Interviewer: This site mixes greasy side chains with charged and amide groups, so a binder must cover the first kind without stranding the others away from water. The target is a muconolactone isomerase domain-containing protein from Bacteroidota, and the binder is an antibody Fv, numbered sequentially along each chain.

Target: MKRVQVNIINYLNKITNLQELMPKEFAVVGQWKEQGILEHLYVKDDNTGAFLVFKDTDEARVKELISTLPMFKYFDNVVYSSTEMQF

Starting design: VH: QVQLVQSGGGLVQPGGSLRVSCAASGFTLSDYSIDWVRQAPGKGFEWVGRSDRDDDDPTTEYAASVRGRFTISRHTSEDLLYLELNTVKTEDTAVYFCARAPLYDPDSDDPDYASGIWGQGTMVTVSS VL: DIQMTQSPSSVSASVGDRVIITCRASQGIIFLLAWYQQKPGRAPRLLIYDASTLASGVPSRFSGRGSGTEFTLTINSLQPEDFATYYCQQFLRLPLTFGGGTKVEIK

Designer: Every structure and outcome here comes from computation, with no measured affinity behind it.

Interviewer: Light-chain F31 lies against target L12, L18 and N47. Does F31I strengthen the binder's hold?

Designer: No, predicted binding gets weaker. Isoleucine reaches only L12, and although light-chain F91 picks up target L18, the ring's broad coverage is probably missed. The starting design remains the current lead.

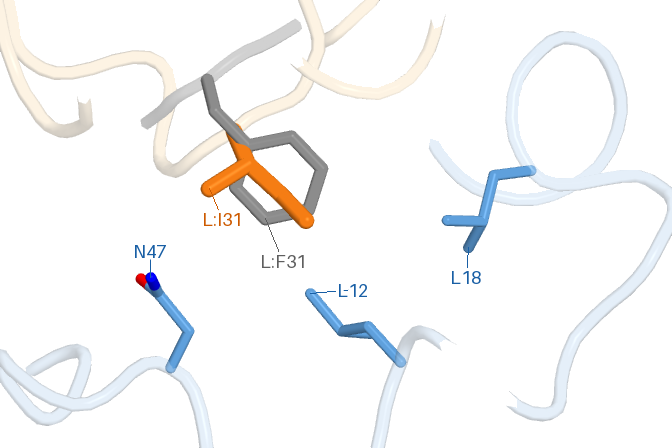
Light-chain F31I beside target L12, L18 and N47, with the old side chain gray, the new one orange and target residues blue. Only one of the repeated predictions is pictured each time, with dashes for its possible hydrogen bonds; the text goes by what most predictions agree on, which may be fewer bonds.

Interviewer: Light-chain L32 touches target L18 and M22, and light-chain F91 meets target Q19. Could L32P with F91M cost some grip?

Designer: Yes, the predicted grip loosens greatly, and no reliable binding arrangement emerges. Proline may distort its loop, but either substitution could be responsible.

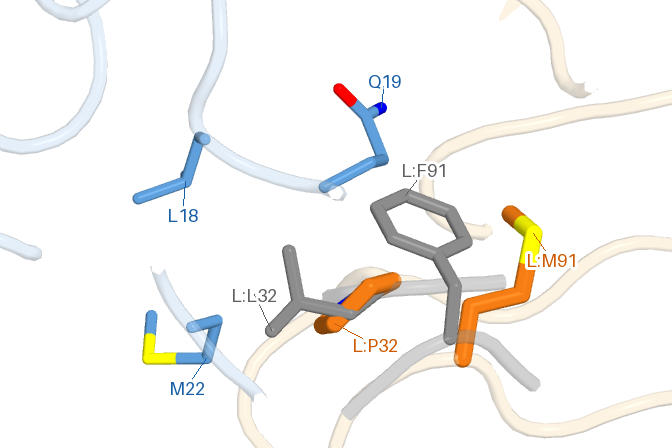
Light-chain L32P and F91M beside target L18, Q19 and M22.

Interviewer: Heavy-chain I34 and light-chain T53 make no lasting target contact. Do I34M and T53N make a weaker binder?

Designer: No, predicted binding is essentially unchanged, presumably because neither new residue engages the target either. Neither is kept.

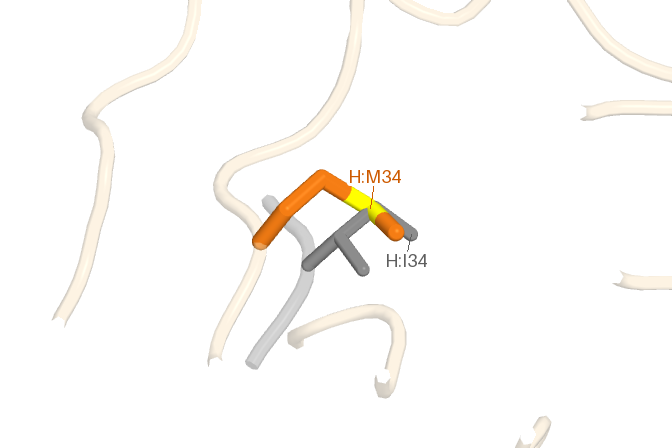
Heavy-chain I34M, with no target residue near enough to show.

Interviewer: Heavy-chain P102 rests on target Q19, while light-chain F31 covers target L12, L18 and N47. Tell me if P102Q with F31S compromises binding.

Designer: Yes, predicted binding is severely compromised, and the mutant cannot be placed with confidence. Serine plausibly leaves the target's leucines uncovered, though losing the proline may also matter.

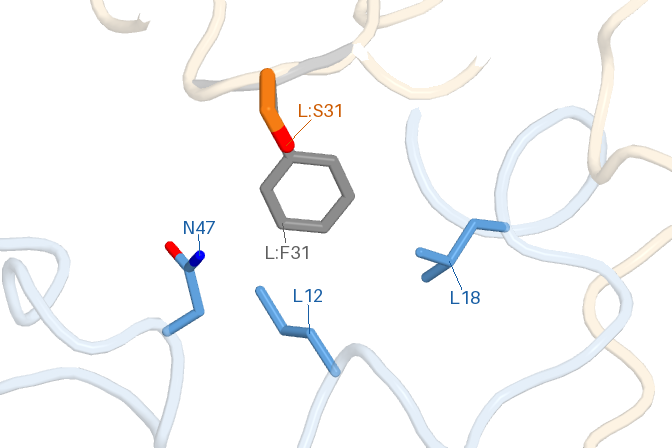
Light-chain F31S, laid onto the earlier design's pose, beside target L12, L18 and N47.

Interviewer: Heavy-chain R53 forms a salt bridge with target E20, and light-chain L32 contacts target L18 and M22. Is R53D with L32F likely to make the binder stickier?

Designer: No, it is predicted to be less sticky. Phenylalanine keeps both contacts, but aspartate loses E20, which may repel it. New backbone hydrogen bonds linking heavy-chain S33 and R50 to E20 apparently cannot rescue the pair.

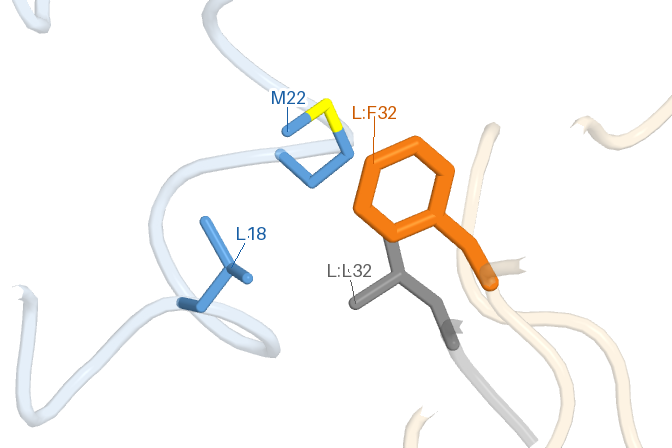
Light-chain L32F beside target L18 and M22.

Interviewer: Heavy-chain D52 makes a salt bridge with target K24, and heavy-chain L103 touches target N17. Does D52S with L103F strengthen the hold?

Designer: No, modelled binding weakens. Phenylalanine still meets N17, while serine only grazes K24. The lost charge pair is the likelier cause, though it isn't isolated.

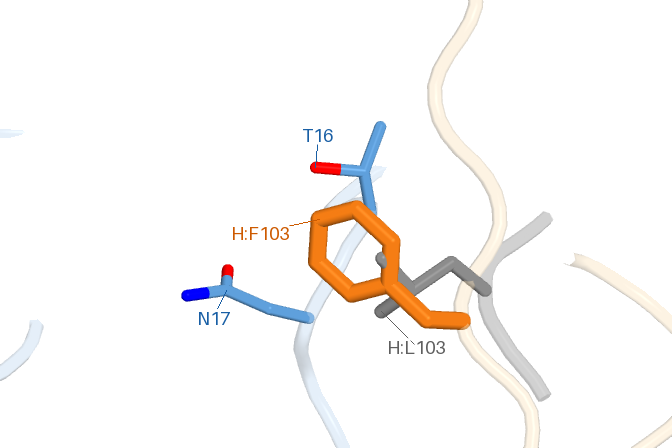
Heavy-chain L103F beside target T16 and N17.

Interviewer: Heavy-chain P102 sits against target Q19, and light-chain I30 against target V43. Could P102Y with I30T cost some grip?

Designer: Yes, the computed grip loosens. Both contacts survive and tyrosine adds a backbone hydrogen bond with Q19, so the contacts don't explain the loss.

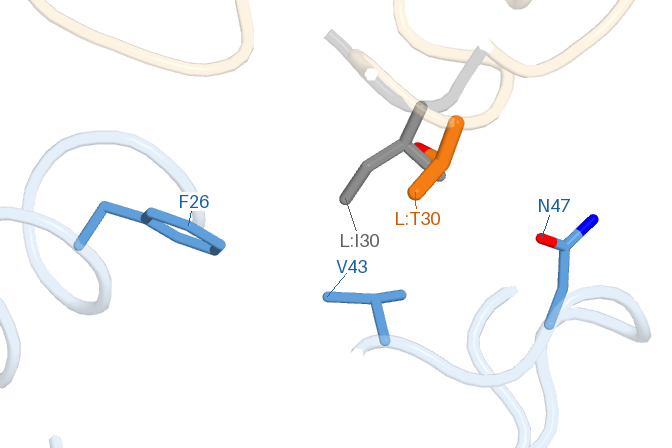
Light-chain I30T beside target F26, V43 and N47.

Interviewer: Heavy-chain S33 just brushes target E20, and light-chain F91 leans on target Q19. Do S33L and F91L make a weaker binder?

Designer: No, a stronger one is predicted, and this mutant becomes the current lead. Heavy-chain L33 settles against E20 while light-chain L91 retains Q19. Leucine may cover the carbon stretch of glutamate better than serine does, but the credit belongs to the pair.

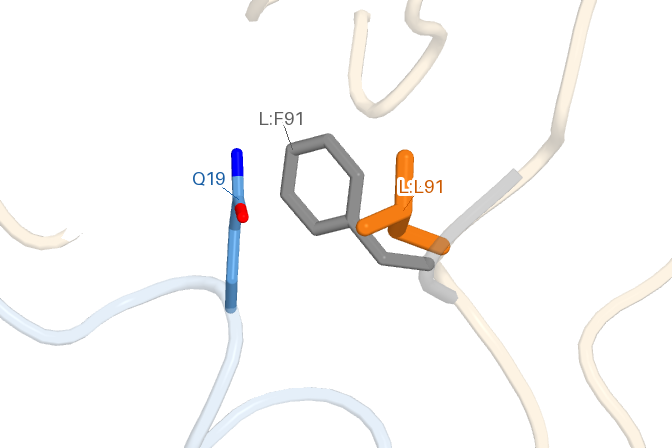
Light-chain F91L beside target Q19.

Interviewer: Heavy-chain P102 borders target Q19, and light-chain L32 borders target L18 and M22. Tell me if P102T with L32F compromises binding.

Designer: Yes, predicted binding falls sharply, leaving no dependable pose. Threonine could relax the heavy-chain loop, or phenylalanine could crowd the target's helix.

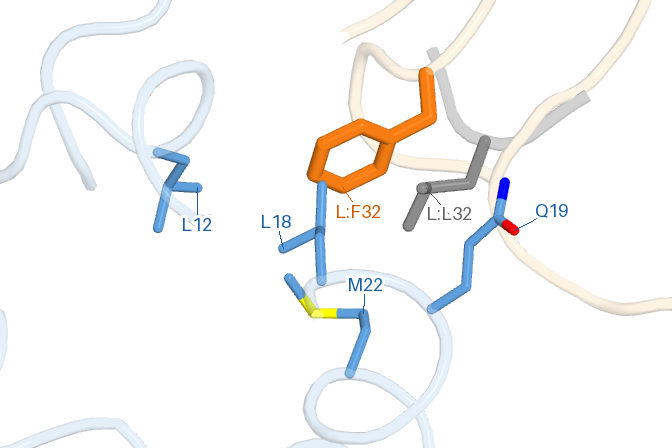
Light-chain L32F beside target L12, L18, Q19 and M22.

Interviewer: Light-chain D50 hardly reaches target Q19. Is D50L likely to make the binder stickier?

Designer: No, expected binding is about the same, so it isn't kept. Light-chain L50 and L32 now meet Q19, and heavy-chain D105 meets target T16, but heavy-chain P102 loses Q19. The exchanges may cancel out.

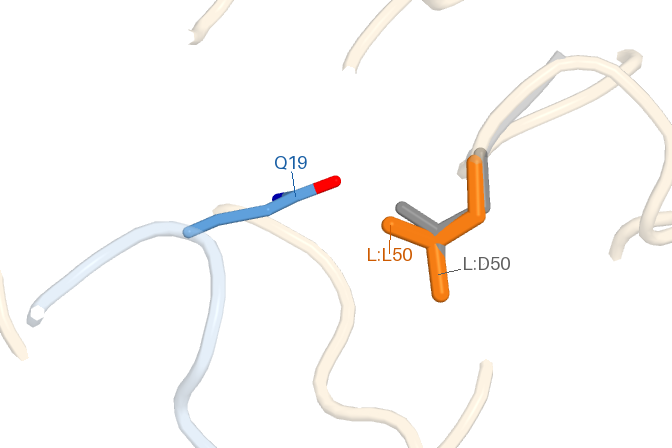
Light-chain D50L beside target Q19.

Interviewer: Does light-chain L32V alone, replacing the leucine on target L18 and M22, strengthen the hold?

Designer: No, predicted binding gets weaker. Valine touches target Q19 instead, perhaps being too short for the hydrophobic pair. Light-chain F31 gains target N13, while heavy-chain R53 loses its packing against target E20.

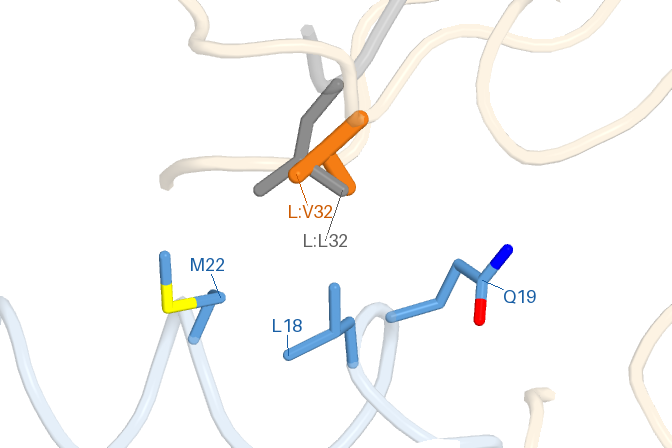
Light-chain L32V beside target L18, Q19 and M22.

Interviewer: Light-chain L92 nestles against target M22 and F26. Could L92R cost some grip?

Designer: Yes, the modelled grip loosens drastically, with no trustworthy placement. A long, charged side chain probably suits this greasy patch poorly, since burying a charge means stripping away its water.

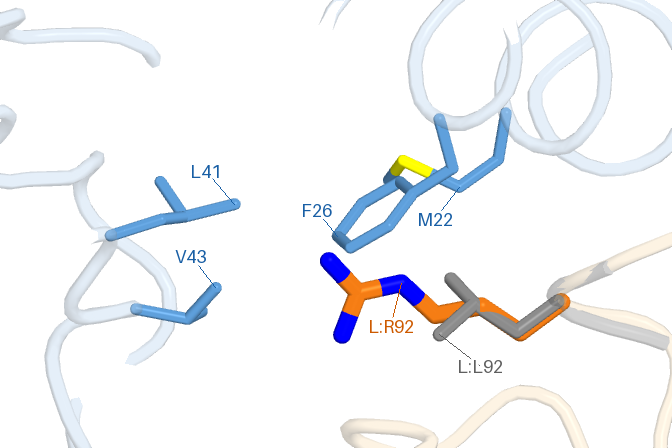
Light-chain L92R, laid onto the earlier design's pose, beside target M22, F26, L41 and V43.

Interviewer: Heavy-chain L33 contacts target E20, and heavy-chain Y104 contacts target T16. Do L33H and Y104S make a weaker binder?

Designer: Yes, weaker in the prediction. Histidine keeps E20, but serine merely skims target N17, which heavy-chain L103 releases. Thinner coverage of that target loop may outweigh a new salt bridge between heavy-chain D55 and target K24, though histidine could contribute.

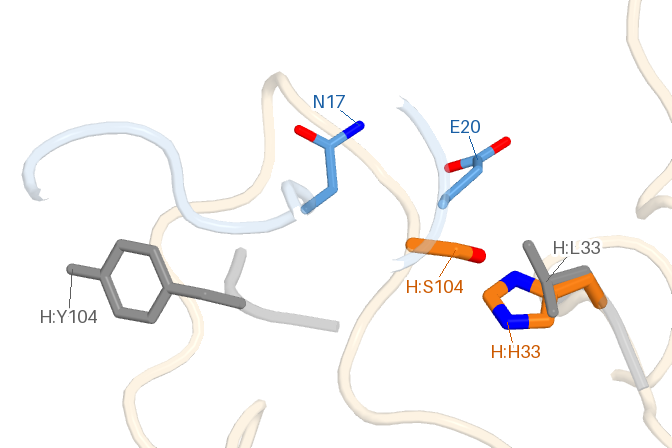
Heavy-chain L33H and Y104S beside target N17 and E20, with the old binder laid onto the new pose.

Interviewer: Back to light-chain L92, on target M22 and F26. Tell me if L92T compromises binding.

Designer: It doesn't; it strengthens predicted binding and joins the current lead. Threonine keeps both contacts, while heavy-chain L103 loses target N17. A compact, uncharged residue may fit more comfortably, although the contacts alone don't show why.

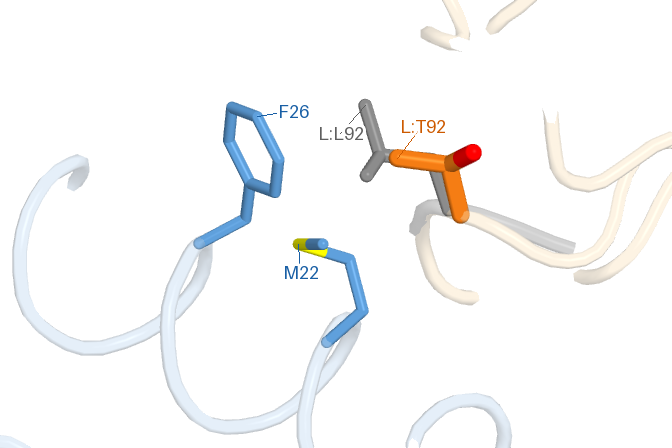
Light-chain L92T beside target M22 and F26.

Interviewer: Light-chain F31 spans target L12, L18 and N47, and light-chain R93 lies along target F26. Is F31N with R93M likely to make the binder stickier?

Designer: No, it is predicted to be far less sticky. Asparagine hydrogen-bonds to target N47 and the D45 backbone, and methionine touches target M22, P23 and F26. However, the binder shifts, losing its salt bridges to target E20 and K24 and bringing heavy-chain E61 near the like-charged E20. The local gains seem to come at the heavy chain's expense.

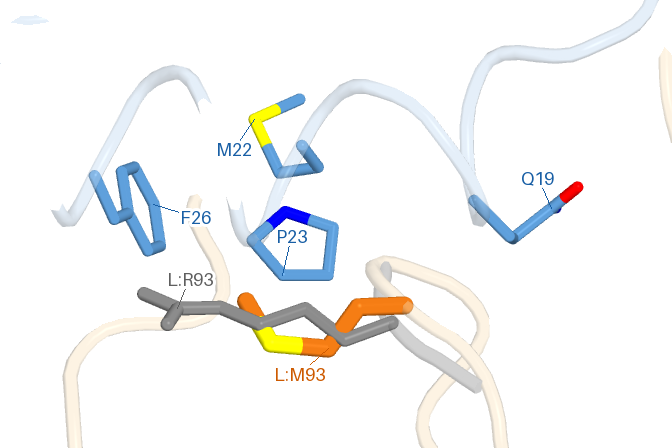
Light-chain R93M beside target Q19, M22, P23 and F26, with the old binder laid onto the new pose.

Interviewer: Heavy-chain Y113 has no consistent target contact, and light-chain L94 touches target P23. Does Y113D with L94Y strengthen the hold?

Designer: Yes, it strengthens computed binding, and both substitutions enter the current lead. Tyrosine stays on P23. Aromatic rings often stack well against proline, which may explain the gain, but an indirect effect of Y113D remains possible.

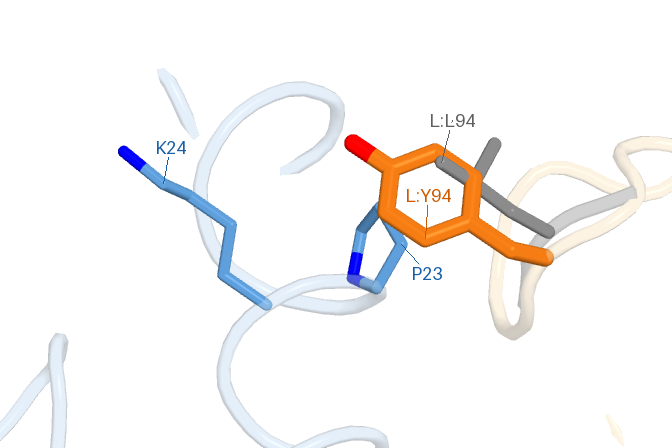
Light-chain L94Y beside target P23 and K24.

Interviewer: Could light-chain Y94F, removing the hydroxyl from that ring on target P23, cost some grip?

Designer: No, the predicted grip stays roughly as before. Phenylalanine also rests on P23, suggesting the hydroxyl adds little. The current lead keeps tyrosine.

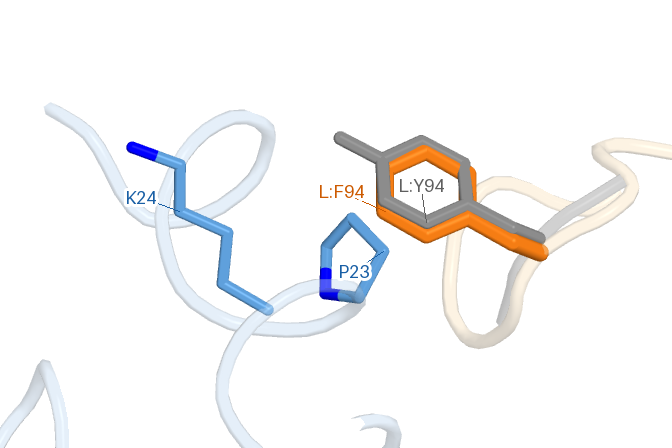
Light-chain Y94F beside target P23 and K24.

Interviewer: Light-chain F31 covers target L12, L18 and N47, and light-chain L91 meets target Q19. Do F31W and L91P make a weaker binder?

Designer: Yes, a weaker one is predicted. Those contacts all persist, tryptophan adds target N13, and light-chain I30 gains target L12, so lost contact isn't the explanation. Tryptophan's bulk or proline's backbone constraint might be.

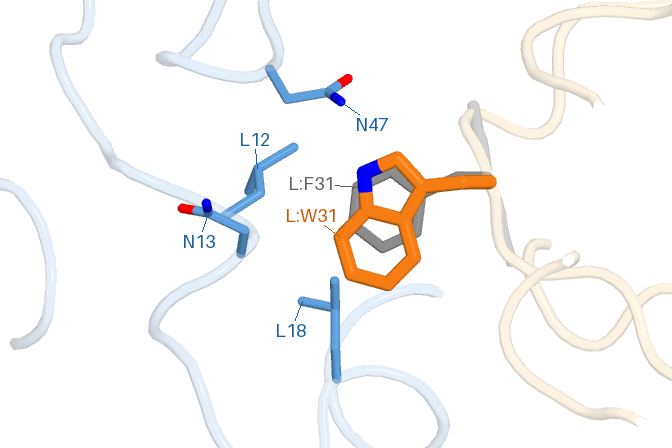
Light-chain F31W beside target L12, N13, L18 and N47.

Interviewer: Which design comes out best overall?

Designer: The one carrying heavy-chain S33L and Y113D with light-chain F91L, L92T and L94Y. Its predicted binding is far better than the starting design's, and its interface is modelled with confidence.

Final design: VH: QVQLVQSGGGLVQPGGSLRVSCAASGFTLSDYLIDWVRQAPGKGFEWVGRSDRDDDDPTTEYAASVRGRFTISRHTSEDLLYLELNTVKTEDTAVYFCARAPLYDPDSDDPDDASGIWGQGTMVTVSS VL: DIQMTQSPSSVSASVGDRVIITCRASQGIIFLLAWYQQKPGRAPRLLIYDASTLASGVPSRFSGRGSGTEFTLTINSLQPEDFATYYCQQLTRYPLTFGGGTKVEIK

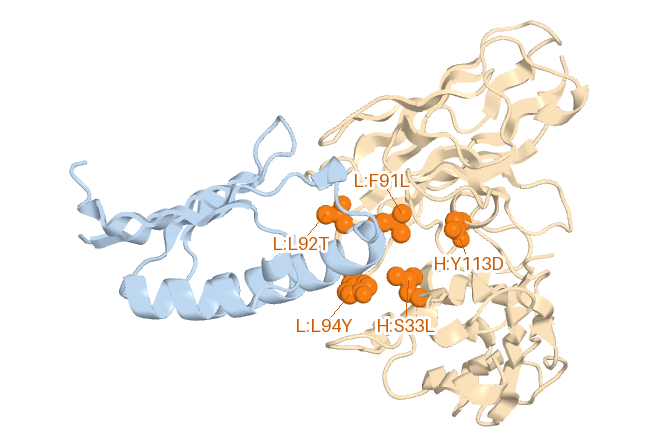
The whole final complex, with the target pale blue, the binder pale orange and side chains that differ from the start as orange spheres.

Interviewer: So what does this target want from a binder?

Designer: The predictions favor closely fitted cover for its hydrophobic surface. Light-chain F31 lies over target L12 and L18, light-chain L32 over target L18 and M22, and light-chain I30 over target M22, F26 and V43. They also favor compact, uncharged light-chain T92 against target M22 and F26, with light-chain R93 alongside, and possibly an aromatic ring at light-chain 94 against target P23.

For the polar residues, they favor complementary partners. Heavy-chain D52 pairs with target K24, heavy-chain R53 pairs with target E20, and heavy-chain R50 hydrogen-bonds to the backbone of target Q19. Leucines at heavy-chain 33 and light-chain 91, favored as a pair, rest against E20 and Q19 respectively.

They disfavor arginine at light-chain 92 and smaller side chains at light-chain 31 and 32. Less certainly, because the evidence comes from paired substitutions, they disfavor breaking the salt bridges, replacing heavy-chain P102, or adding prolines or bulkier rings around light-chain 31, 32 and 91.